# Nanobody design review: a Roseicyclus peptidase inhibitor I78 family protein

The target is a peptidase inhibitor I78 family protein from Roseicyclus, possibly a single domain of it.

Target sequence: MRPMIALALALLPACVQAQSDDACGAAGFQGLIGQTGQIARLLELAQPARVIGPGDMVTMDYRPDRINFEIDDHDRIAVVRCG

Starting nanobody, numbered sequentially along the chain: QVQLQESGGGLVAAGGSLRLSCAASGNISVLLTMGWYRQAPGKERELVASIQIGGVTNYADSVKGRFTISRDNAKNTVYLAMASLKPEDTAVYYCAALSNPSGLTRYPRESSYNYWGQGTQVTVSS

Predicted structure:
Amino acid sequence: MRPMIALALALLPACVQAQSDDACGAAGFQGLIGQTGQIARLLELAQPARVIGPGDMVTMDYRPDRINFEIDDHDRIAVVRCG
Amino acid sequence: QVQLQESGGGLVAAGGSLRLSCAASGNISVLLTMGWYRQAPGKERELVASIQIGGVTNYADSVKGRFTISRDNAKNTVYLAMASLKPEDTAVYYCAALSNPSGLTRYPRESSYNYWGQGTQVTVSS
Repeated sequence: MRPMIALALALLPACVQAQSDDACGAAGFQGLIGQTGQIARLLELAQPARVIGPGDMVTMDYRPDRINFEIDDHDRIAVVRCG
Repeated sequence: QVQLQESGGGLVAAGGSLRLSCAASGNISVLLTMGWYRQAPGKERELVASIQIGGVTNYADSVKGRFTISRDNAKNTVYLAMASLKPEDTAVYYCAALSNPSGLTRYPRESSYNYWGQGTQVTVSS
């Protein structure tokens, strides 16, 4: 006599595509590294943007489509990344 | 020193399409705005289109809806896709670029452009 066990399979849709590494388009702005932070403050961008000064605290929120311009202590653009 | 080199000009029938390219080379730090100007015989040079490094564009009224400017920032290259060409579009087309942050405005003056190409002829036959 075999016990009948109803196996409930929870089928999760596991096909979540990872977002692009460069969803904010940071690759096209790498030429700004070394330039005045004033450029980052003046740019009109279609994507969300953030200018991060020296010692600024960044929020825990990660936005893959937001471009970040990290400014060094000489007011120059040091890093351009998504997040 | 930056050199701008246009390509893609030529003879095309009215109603046709043409794609201009302009590649920057040399000791480039950054090109904040790139654009296209044109000059027909006996006329002043005029803006056709411009595009900022961030993607903001500006078009002359005479080309809106027919021309599309784009750029590849990694290649320091600007393009002008021209459609529905008219004989009035016949001109020498010049690539221009500016690198001075003080010129980073929506409507830069022609005098703000630091670098100019030699020009490429576009001729639209009727």

All structures and binding changes described here are computed predictions, not measurements.

## 1. Positions 52 and 104

The first variant changes the binder's Gln52 to Phe in CDR2 and Leu104 to Met in CDR3. In the starting design, which is the initial reference, Gln52 grazes target Glu44 and Leu104 rests against target Leu43.

The pair is predicted to be unfavorable for binding and is dropped. The variant cannot be placed reliably on the target. A rigid ring at 52 or the loss of branching at 104 could be responsible.

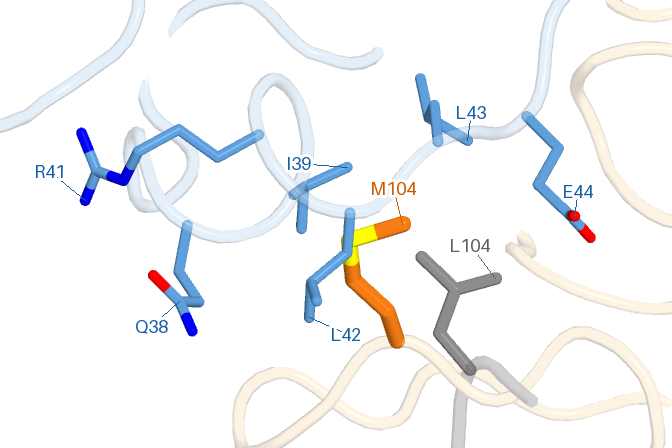
Leu104 to Met, laid onto the reference pose near target Leu42, Leu43 and Glu44, with the old side chain gray, the new one orange and target residues blue. These views use one predicted model apiece and draw its polar contacts as dashes; the discussion ignores those that don't recur across predictions.

## 2. Positions 52 and 108

Gln52, at the edge of target Glu44, goes to Arg. Pro108, a CDR3 residue with no stable target contact, goes to Leu.

The predicted effect on binding is strongly negative, and the reference stays. No dependable binding mode emerges, although Arg could in principle pair with Glu44. Its long, charged side chain may sit poorly beside the neighboring target leucines, but Leu108 could also contribute.

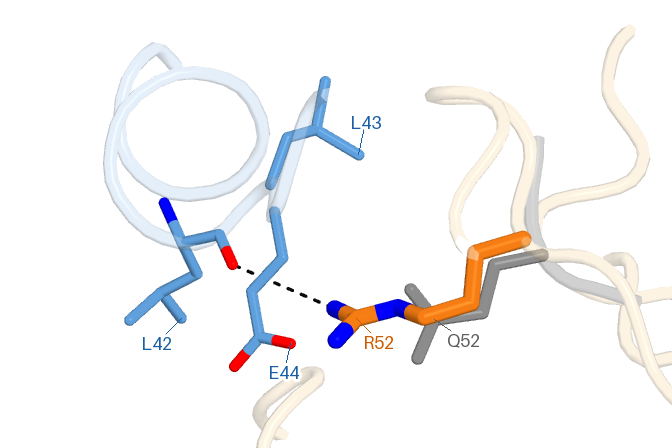
Gln52 to Arg, with target Leu42, Leu43 and Glu44.

## 3. Positions 53 and 108

The mutations are Ile53 to Phe in CDR2 and Pro108 to Lys. Ile53 lies on a hydrophobic patch formed by target Phe29, Leu32 and Leu43, while Pro108 makes no lasting contact.

This variant is likely a better binder than the reference and replaces it. Phe53 keeps target Phe29 and Leu32 but leaves Leu43, and Lys108 stays off the interface. Binder Val56 gains target Leu45 and Ala46, and Thr105 gains Leu42. Binder Val30 loses target Gly31 and Leu32, and framework Asn73 loses its packing against Gly28. The ring may seat the binder more snugly along target residues 42 to 46, though its effect cannot be separated from that of Lys108.

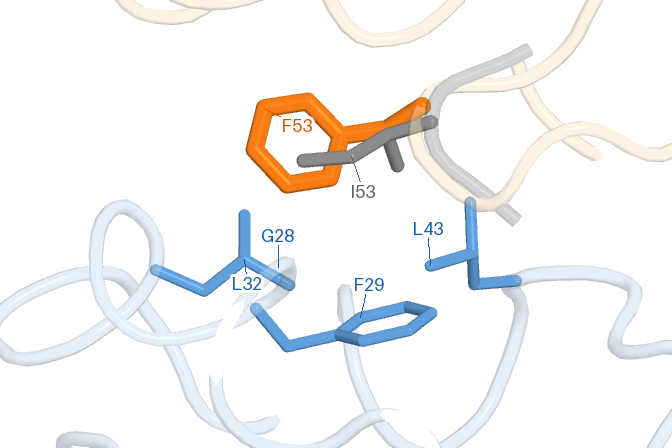
Ile53 to Phe, with target Gly28, Phe29, Leu32 and Leu43.

## 4. Positions 53 and 107

Phe53, which covers target Phe29 and Leu32, goes to Leu. Tyr107 in CDR3, which lies against target Glu44 and hydrogen-bonds to it, goes to Lys.

As a result, much predicted affinity is lost, and neither mutation is kept. The model finds no convincing arrangement for the complex. Both aromatic rings are gone, and a flexible Lys may be a poor substitute for Tyr even beside an acidic partner.

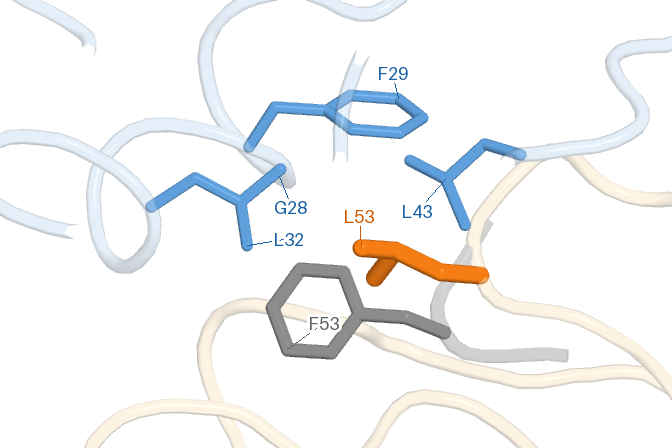
Phe53 to Leu, with target Gly28, Phe29, Leu32 and Leu43.

## 5. Positions 56 and 101

This variant carries Val56 to Ile in CDR2 and Pro101 to Ser in CDR3. Val56 sits along the target loop at Glu44, Leu45 and Ala46, and Pro101 contacts target Thr36 and Ile39.

Interaction with the target is expected to be strongly disfavored, so the reference stands. The binder's position becomes uncertain. Ile's extra carbon may crowd the target loop, while Ser gives up both proline's nonpolar ring and its backbone restraint.

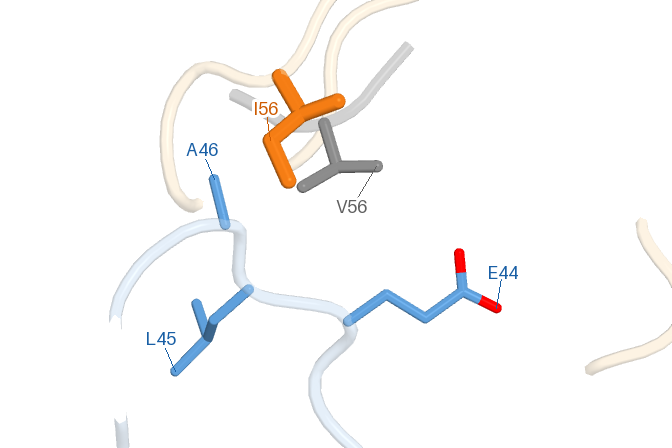
Val56 to Ile, with target Glu44, Leu45 and Ala46.

## 6. Positions 32, 53 and 54

Binder Leu32 in CDR1 goes to Met, Phe53 to Met and Gly54 to Ser. Beforehand, binder Leu32 touches target Ile39, Phe53 touches target Phe29 and Leu32, and Gly54 only brushes Phe29.

The combination is predicted to be highly unfavorable for binding and is set aside. No trustworthy pose results. Flexible methionines may fit the hydrophobic surface less precisely, and Ser54 adds a side chain where there may be little room.

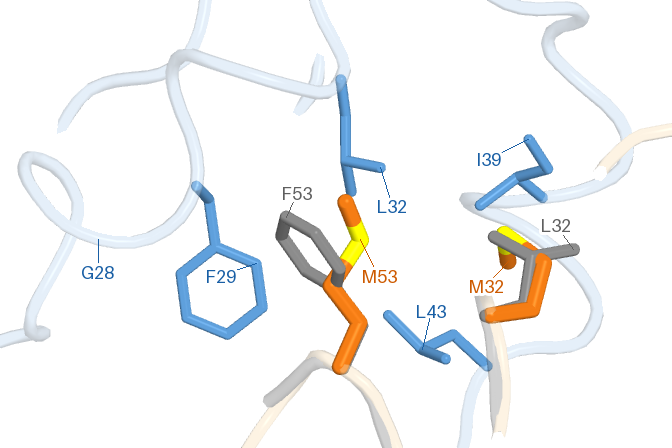
Binder Phe53 to Met and Leu32 to Met, laid onto the reference pose near target Phe29, Leu32 and Ile39.

## 7. Positions 52, 99 and 114

Gln52 goes to Leu, with Ser99 to Val and Asn114 to Asp in CDR3. In the current reference Gln52 leans on target Leu43, and the other two have no regular target contact.

The computed effect on binding is sharply negative, and the variant is discarded. Its placement is unresolved, and the old contacts do not explain why. Leu is a reasonable chemical match for target Leu43, so the cause may be an indirect change in CDR3 shape.

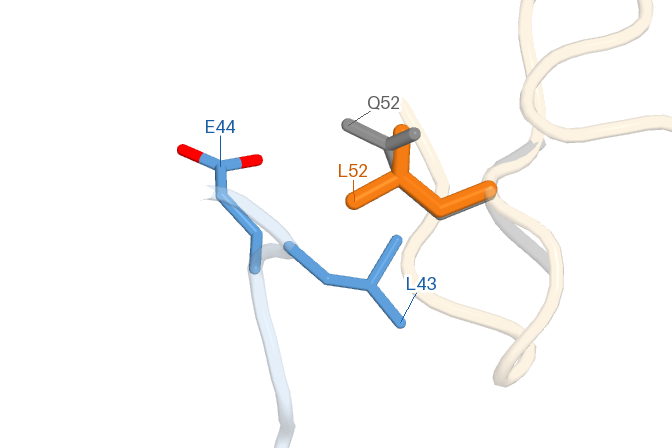
Gln52 to Leu, laid onto the reference pose beside target Leu43 and Glu44.

## 8. Positions 53, 105 and 111

Phe53 returns to Ile, alongside Thr105 to Ser and Ser111 to Glu in CDR3. Phe53 contacts target Phe29 and Leu32, Thr105 contacts target Leu42, and Ser111 has no steady partner.

This is likely a poorer binder than the reference, which is retained. Ile53 touches target Phe29, Leu32 and Leu43, while Ser105 loses Leu42 and Glu111 makes no stable contact. Binder Gln52 and Asn73 gain hydrogen bonds to the backbone of target Glu44 and Gly28, respectively. These apparently fail to offset the other changes, which remove the ring at 53 and the methyl group at 105.

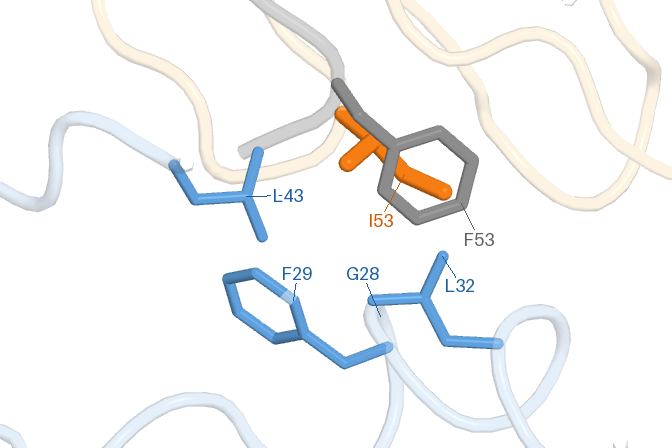
Phe53 to Ile, with target Gly28, Phe29, Leu32 and Leu43.

## 9. Positions 54 and 107

Gly54, in marginal contact with target Phe29, goes to Pro. Tyr107, the hydrogen-bond partner of target Glu44, goes to Trp.

Predicted affinity falls steeply, and both mutations are dropped. The model cannot settle on a complex. Pro may forbid a CDR2 backbone shape that Gly allows, and Trp is bulkier than Tyr and lacks its hydroxyl.

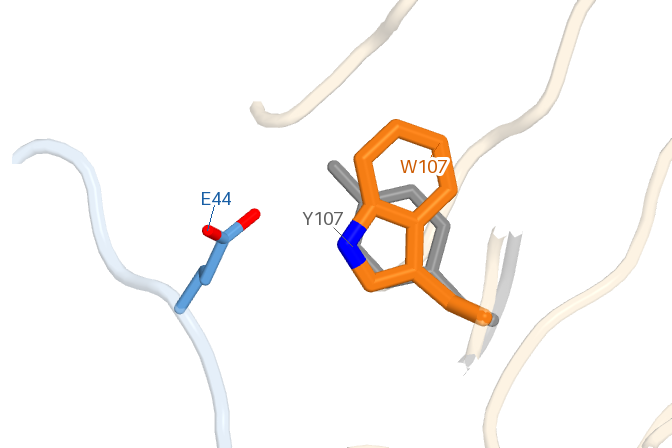
Tyr107 to Trp, laid onto the reference pose beside target Glu44.

## 10. Positions 53, 56 and 104

The mutations are Phe53 to Pro, Val56 to Arg and Leu104 to Tyr. The old residues contact, in turn, target Phe29 and Leu32, the Glu44 to Ala46 stretch, and Leu42 and Leu43.

Under this variant, interaction is predicted to be heavily disfavored, leaving the reference in place. No credible docking is found. Three nonpolar contacts change at once, and any attraction between Arg and target Glu44 appears insufficient to compensate.

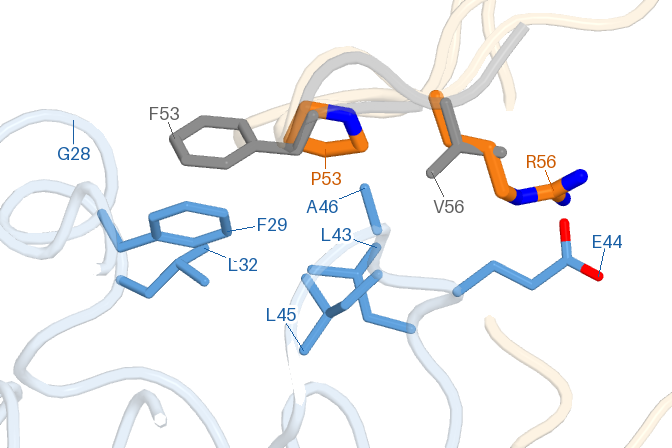
Val56 to Arg and Phe53 to Pro, laid onto the reference pose near target Phe29, Leu32, Glu44, Leu45 and Ala46.

## 11. Positions 53 and 101

Phe53, on target Phe29 and Leu32, goes to Tyr. Pro101, on target Thr36 and Ile39, goes to Glu.

The pair is unfavorable for predicted binding and is not adopted. The pose shifts, with Tyr53 touching target Phe29, Leu32 and Leu43 and Glu101 holding no contact. Binder Val30 gains target Leu32, Tyr107 gains Leu42, and Asn73 hydrogen-bonds to the Gly28 backbone. However, binder Leu32 loses target Ile39, Val56 loses Ala46, and Leu104 loses Leu43. With two of its partners gone, Ile39 suggests an explanation: a carboxylate at 101 may suit this nonpolar spot poorly. Tyr53 could also contribute to the shift.

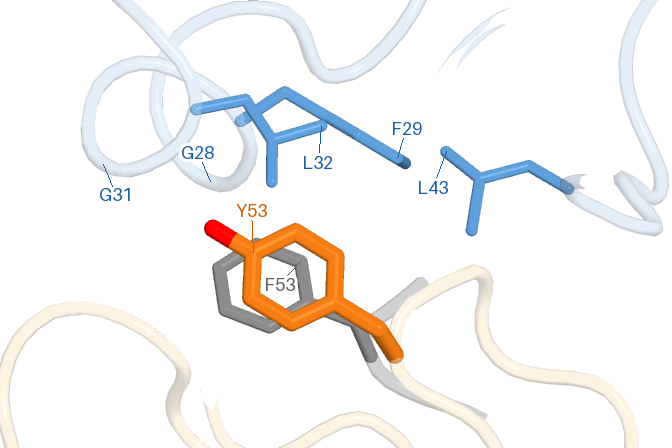
Phe53 to Tyr, with target Gly28, Phe29, Gly31, Leu32 and Leu43.

## 12. Positions 32 and 56

Binder Leu32 goes to Phe and Val56 to Leu. The former touches target Ile39, and the latter target Glu44, Leu45 and Ala46.

The modelled effect on binding is strongly negative, so the reference is unchanged. The binder has no well-defined position. Both mutations stay hydrophobic but add bulk, suggesting that at least one site has little space to spare.

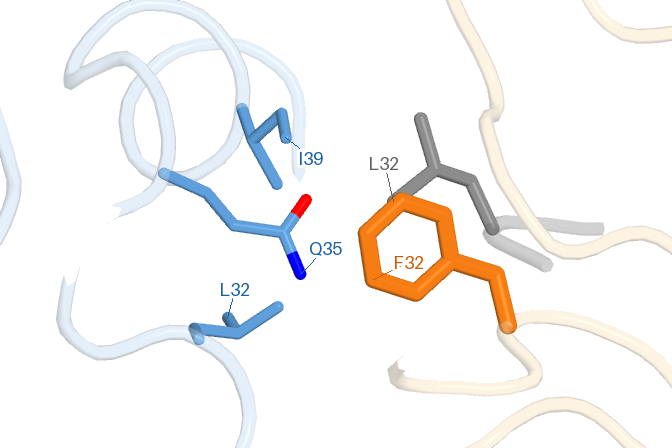
Binder Leu32 to Phe, with target Leu32, Gln35 and Ile39.

## 13. Positions 33, 52 and 102

This variant combines Thr33 to Val in CDR1, Gln52 to Leu, and Ser102 to Ala in CDR3. Only Gln52 has a steady target contact, with Leu43.

It is likely a far better binder and becomes the reference, with all three mutations carried forward. Leu52 lies against both target Leu43 and Glu44, while Val33 and Ala102 remain off the interface. Leu plausibly matches Leu43 and the nonpolar stem of Glu44 better than an amide does. Yet variant 7 also had Leu52, so the accompanying mutations matter. Val33 and Ala102 might help the loops adopt their binding shape.

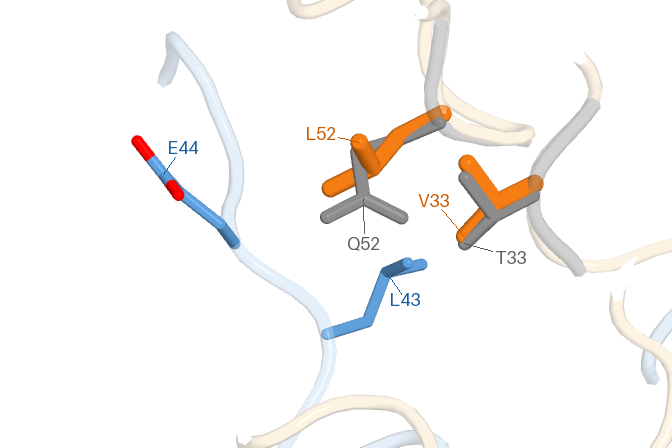
Gln52 to Leu and Thr33 to Val, with target Leu43 and Glu44.

## 14. Positions 99 and 101

Ser99, which has no consistent target contact, goes to Val. Pro101, against target Thr36 and Ile39, goes to Ala.

A large amount of predicted affinity is lost, and the new reference holds. The complex is no longer modelled with confidence. Ala is nonpolar but cannot reproduce proline's ring or rigidity. Val99 is also suspect, since it appeared in variant 7.

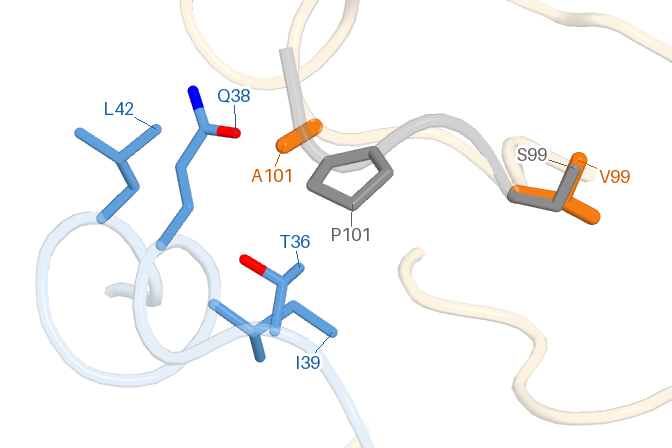
Pro101 to Ala and Ser99 to Val, laid onto the reference pose near target Thr36, Gln38, Ile39 and Leu42.

## 15. Positions 99, 101 and 114

Ser99 to Val and Pro101 to Ala are now joined by Asn114 to Asp. Of the old residues, only Pro101 engages the target, at Thr36 and Ile39.

Interaction is again expected to be strongly disfavored, and nothing is carried forward. The pose remains undetermined, so Asp114 offers no evident rescue. Val99 is common to variants 7, 14 and 15 and may distort CDR3, although it is never tested alone.

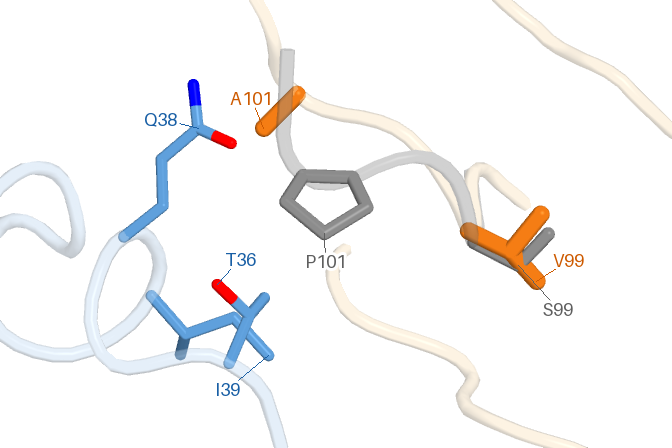
Pro101 to Ala and Ser99 to Val, laid onto the reference pose near target Thr36, Gln38 and Ile39.

## 16. Positions 30 and 56

Val30 in CDR1, which touches target Gln35, goes to Gly. Val56, along target Glu44 to Ala46, goes to Thr.

These mutations are predicted to be very unfavorable for binding and are dropped. No reliable complex is obtained. Gly removes a side chain and may loosen CDR1, while Thr keeps valine's shape but puts a hydroxyl into a largely nonpolar contact.

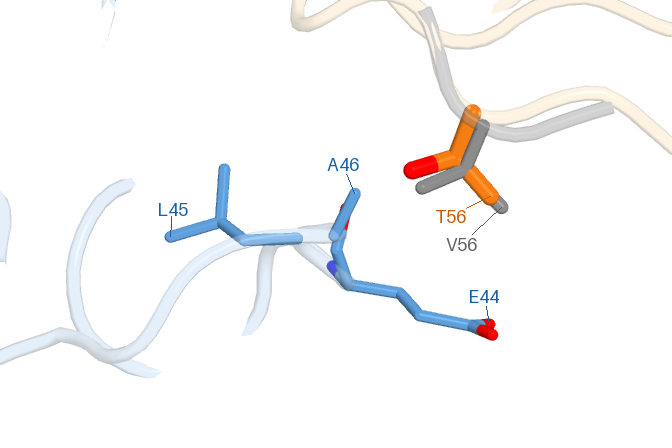
Val56 to Thr, laid onto the reference pose beside target Glu44, Leu45 and Ala46.

## 17. Positions 105 and 109

Thr105, in contact with target Leu42, goes to Ser. Arg109, a CDR3 residue without a stable target partner, goes to Tyr.

The predicted effect on binding is markedly negative, and the reference stays. Ser105 only skims Leu42, and Tyr109 forms no lasting contact. As in variant 8, threonine's methyl group seems to matter for reaching Leu42. That small change may not explain so large a drop, and replacing Arg109 could act indirectly.

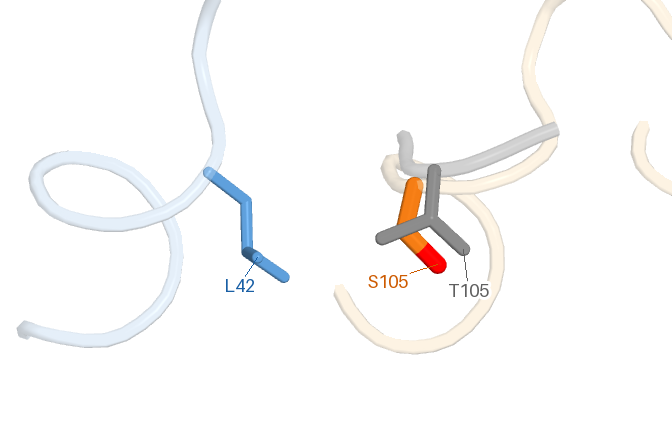
Thr105 to Ser, with target Leu42.

## 18. Positions 101, 104 and 105

The mutations are Pro101 to Asn, Leu104 to Ile and Thr105 to Val. Pro101 contacts target Thr36 and Ile39, Leu104 contacts Leu42 and Leu43, and Thr105 contacts Leu42.

This is likely a much poorer binder than the reference and is not kept. Its orientation on the target is unclear. Asn puts a polar group near Ile39, and the other two mutations alter branching and hydrogen-bonding ability in the same CDR3 segment. Any of these could disturb the fit.

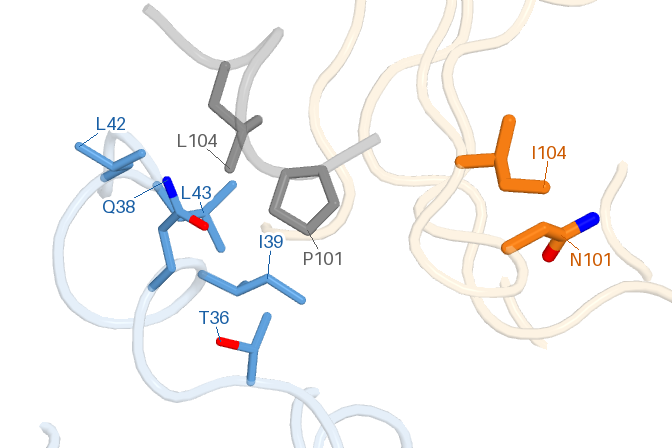
Leu104 to Ile and Pro101 to Asn, laid onto the reference pose near target Thr36, Ile39, Leu42 and Leu43.

## 19. Positions 53, 56 and 102

Phe53 goes to Ser, Val56 to Lys and Ala102 to Gln. Phe53 covers target Phe29 and Leu32, Val56 lines Glu44 to Ala46, and Ala102 has no persistent contact.

Much of the predicted affinity is lost, and the reference remains. No binding mode is well supported. Making both CDR2 positions polar probably removes important hydrophobic contact, and Lys56, like Arg56 earlier, brings no apparent benefit from the nearby target Glu44.

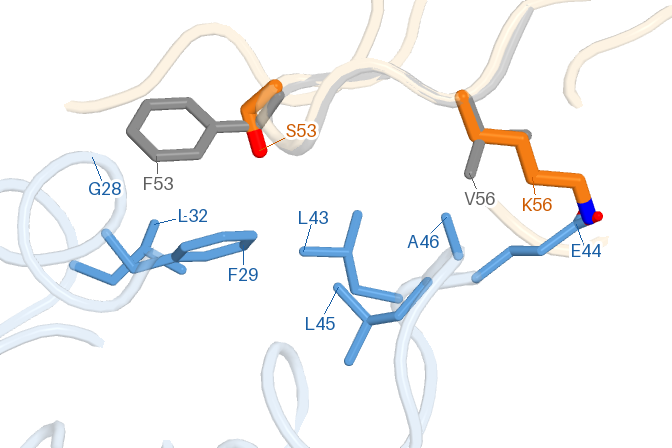
Phe53 to Ser and Val56 to Lys, laid onto the reference pose near target Phe29, Leu32, Glu44, Leu45 and Ala46.

## The resulting design

The best design is variant 13, which carries Thr33 to Val, Gln52 to Leu, Ile53 to Phe, Ser102 to Ala and Pro108 to Lys. It is predicted to bind far better than the starting nanobody, with moderate confidence in the modelled interface.

Final sequence: QVQLQESGGGLVAAGGSLRLSCAASGNISVLLVMGWYRQAPGKERELVASILFGGVTNYADSVKGRFTISRDNAKNTVYLAMASLKPEDTAVYYCAALSNPAGLTRYKRESSYNYWGQGTQVTVSS

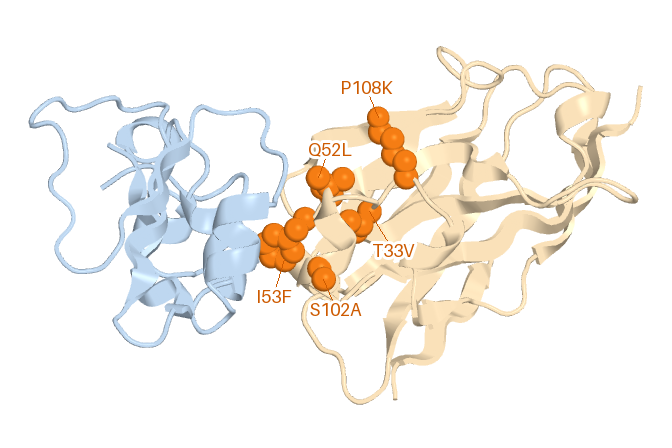
The final complex, with the target pale blue, the binder pale orange and the side chains that differ from the start as orange spheres.

## What the target wants from a binder

The predictions favor closely fitted, mostly nonpolar contacts. In CDR2, they favor Phe53 on the helical target residues Phe29 and Leu32, Leu52 on target Leu43 and Glu44, and a compact Val56 along the Glu44 to Ala46 loop. In CDR1, binder Val30 meets target Gln35, and binder Leu32 meets target Ile39.

In CDR3, they favor a rigid Pro101 against target Thr36 and Ile39, a branched Leu104 across Leu42 and Leu43, and Thr105 on Leu42. Tyr107 supplies the main polar contact, a hydrogen bond to target Glu44. Binder Val33, Ala102 and Lys108 make no steady contact but arrive with the predicted gains, so they are worth retaining.

The predictions weigh against placing Arg or Lys at binder positions 52, 56 or 107 near target Glu44. Every variant that replaces Val56, Pro101, Gly54 or Leu104 fares worse, as does every one with Val99 or Ser105. Because each variant changes several residues, these preferences are inferences from combinations, and those repeated across variants, especially keeping Val56 and Pro101, have the most support.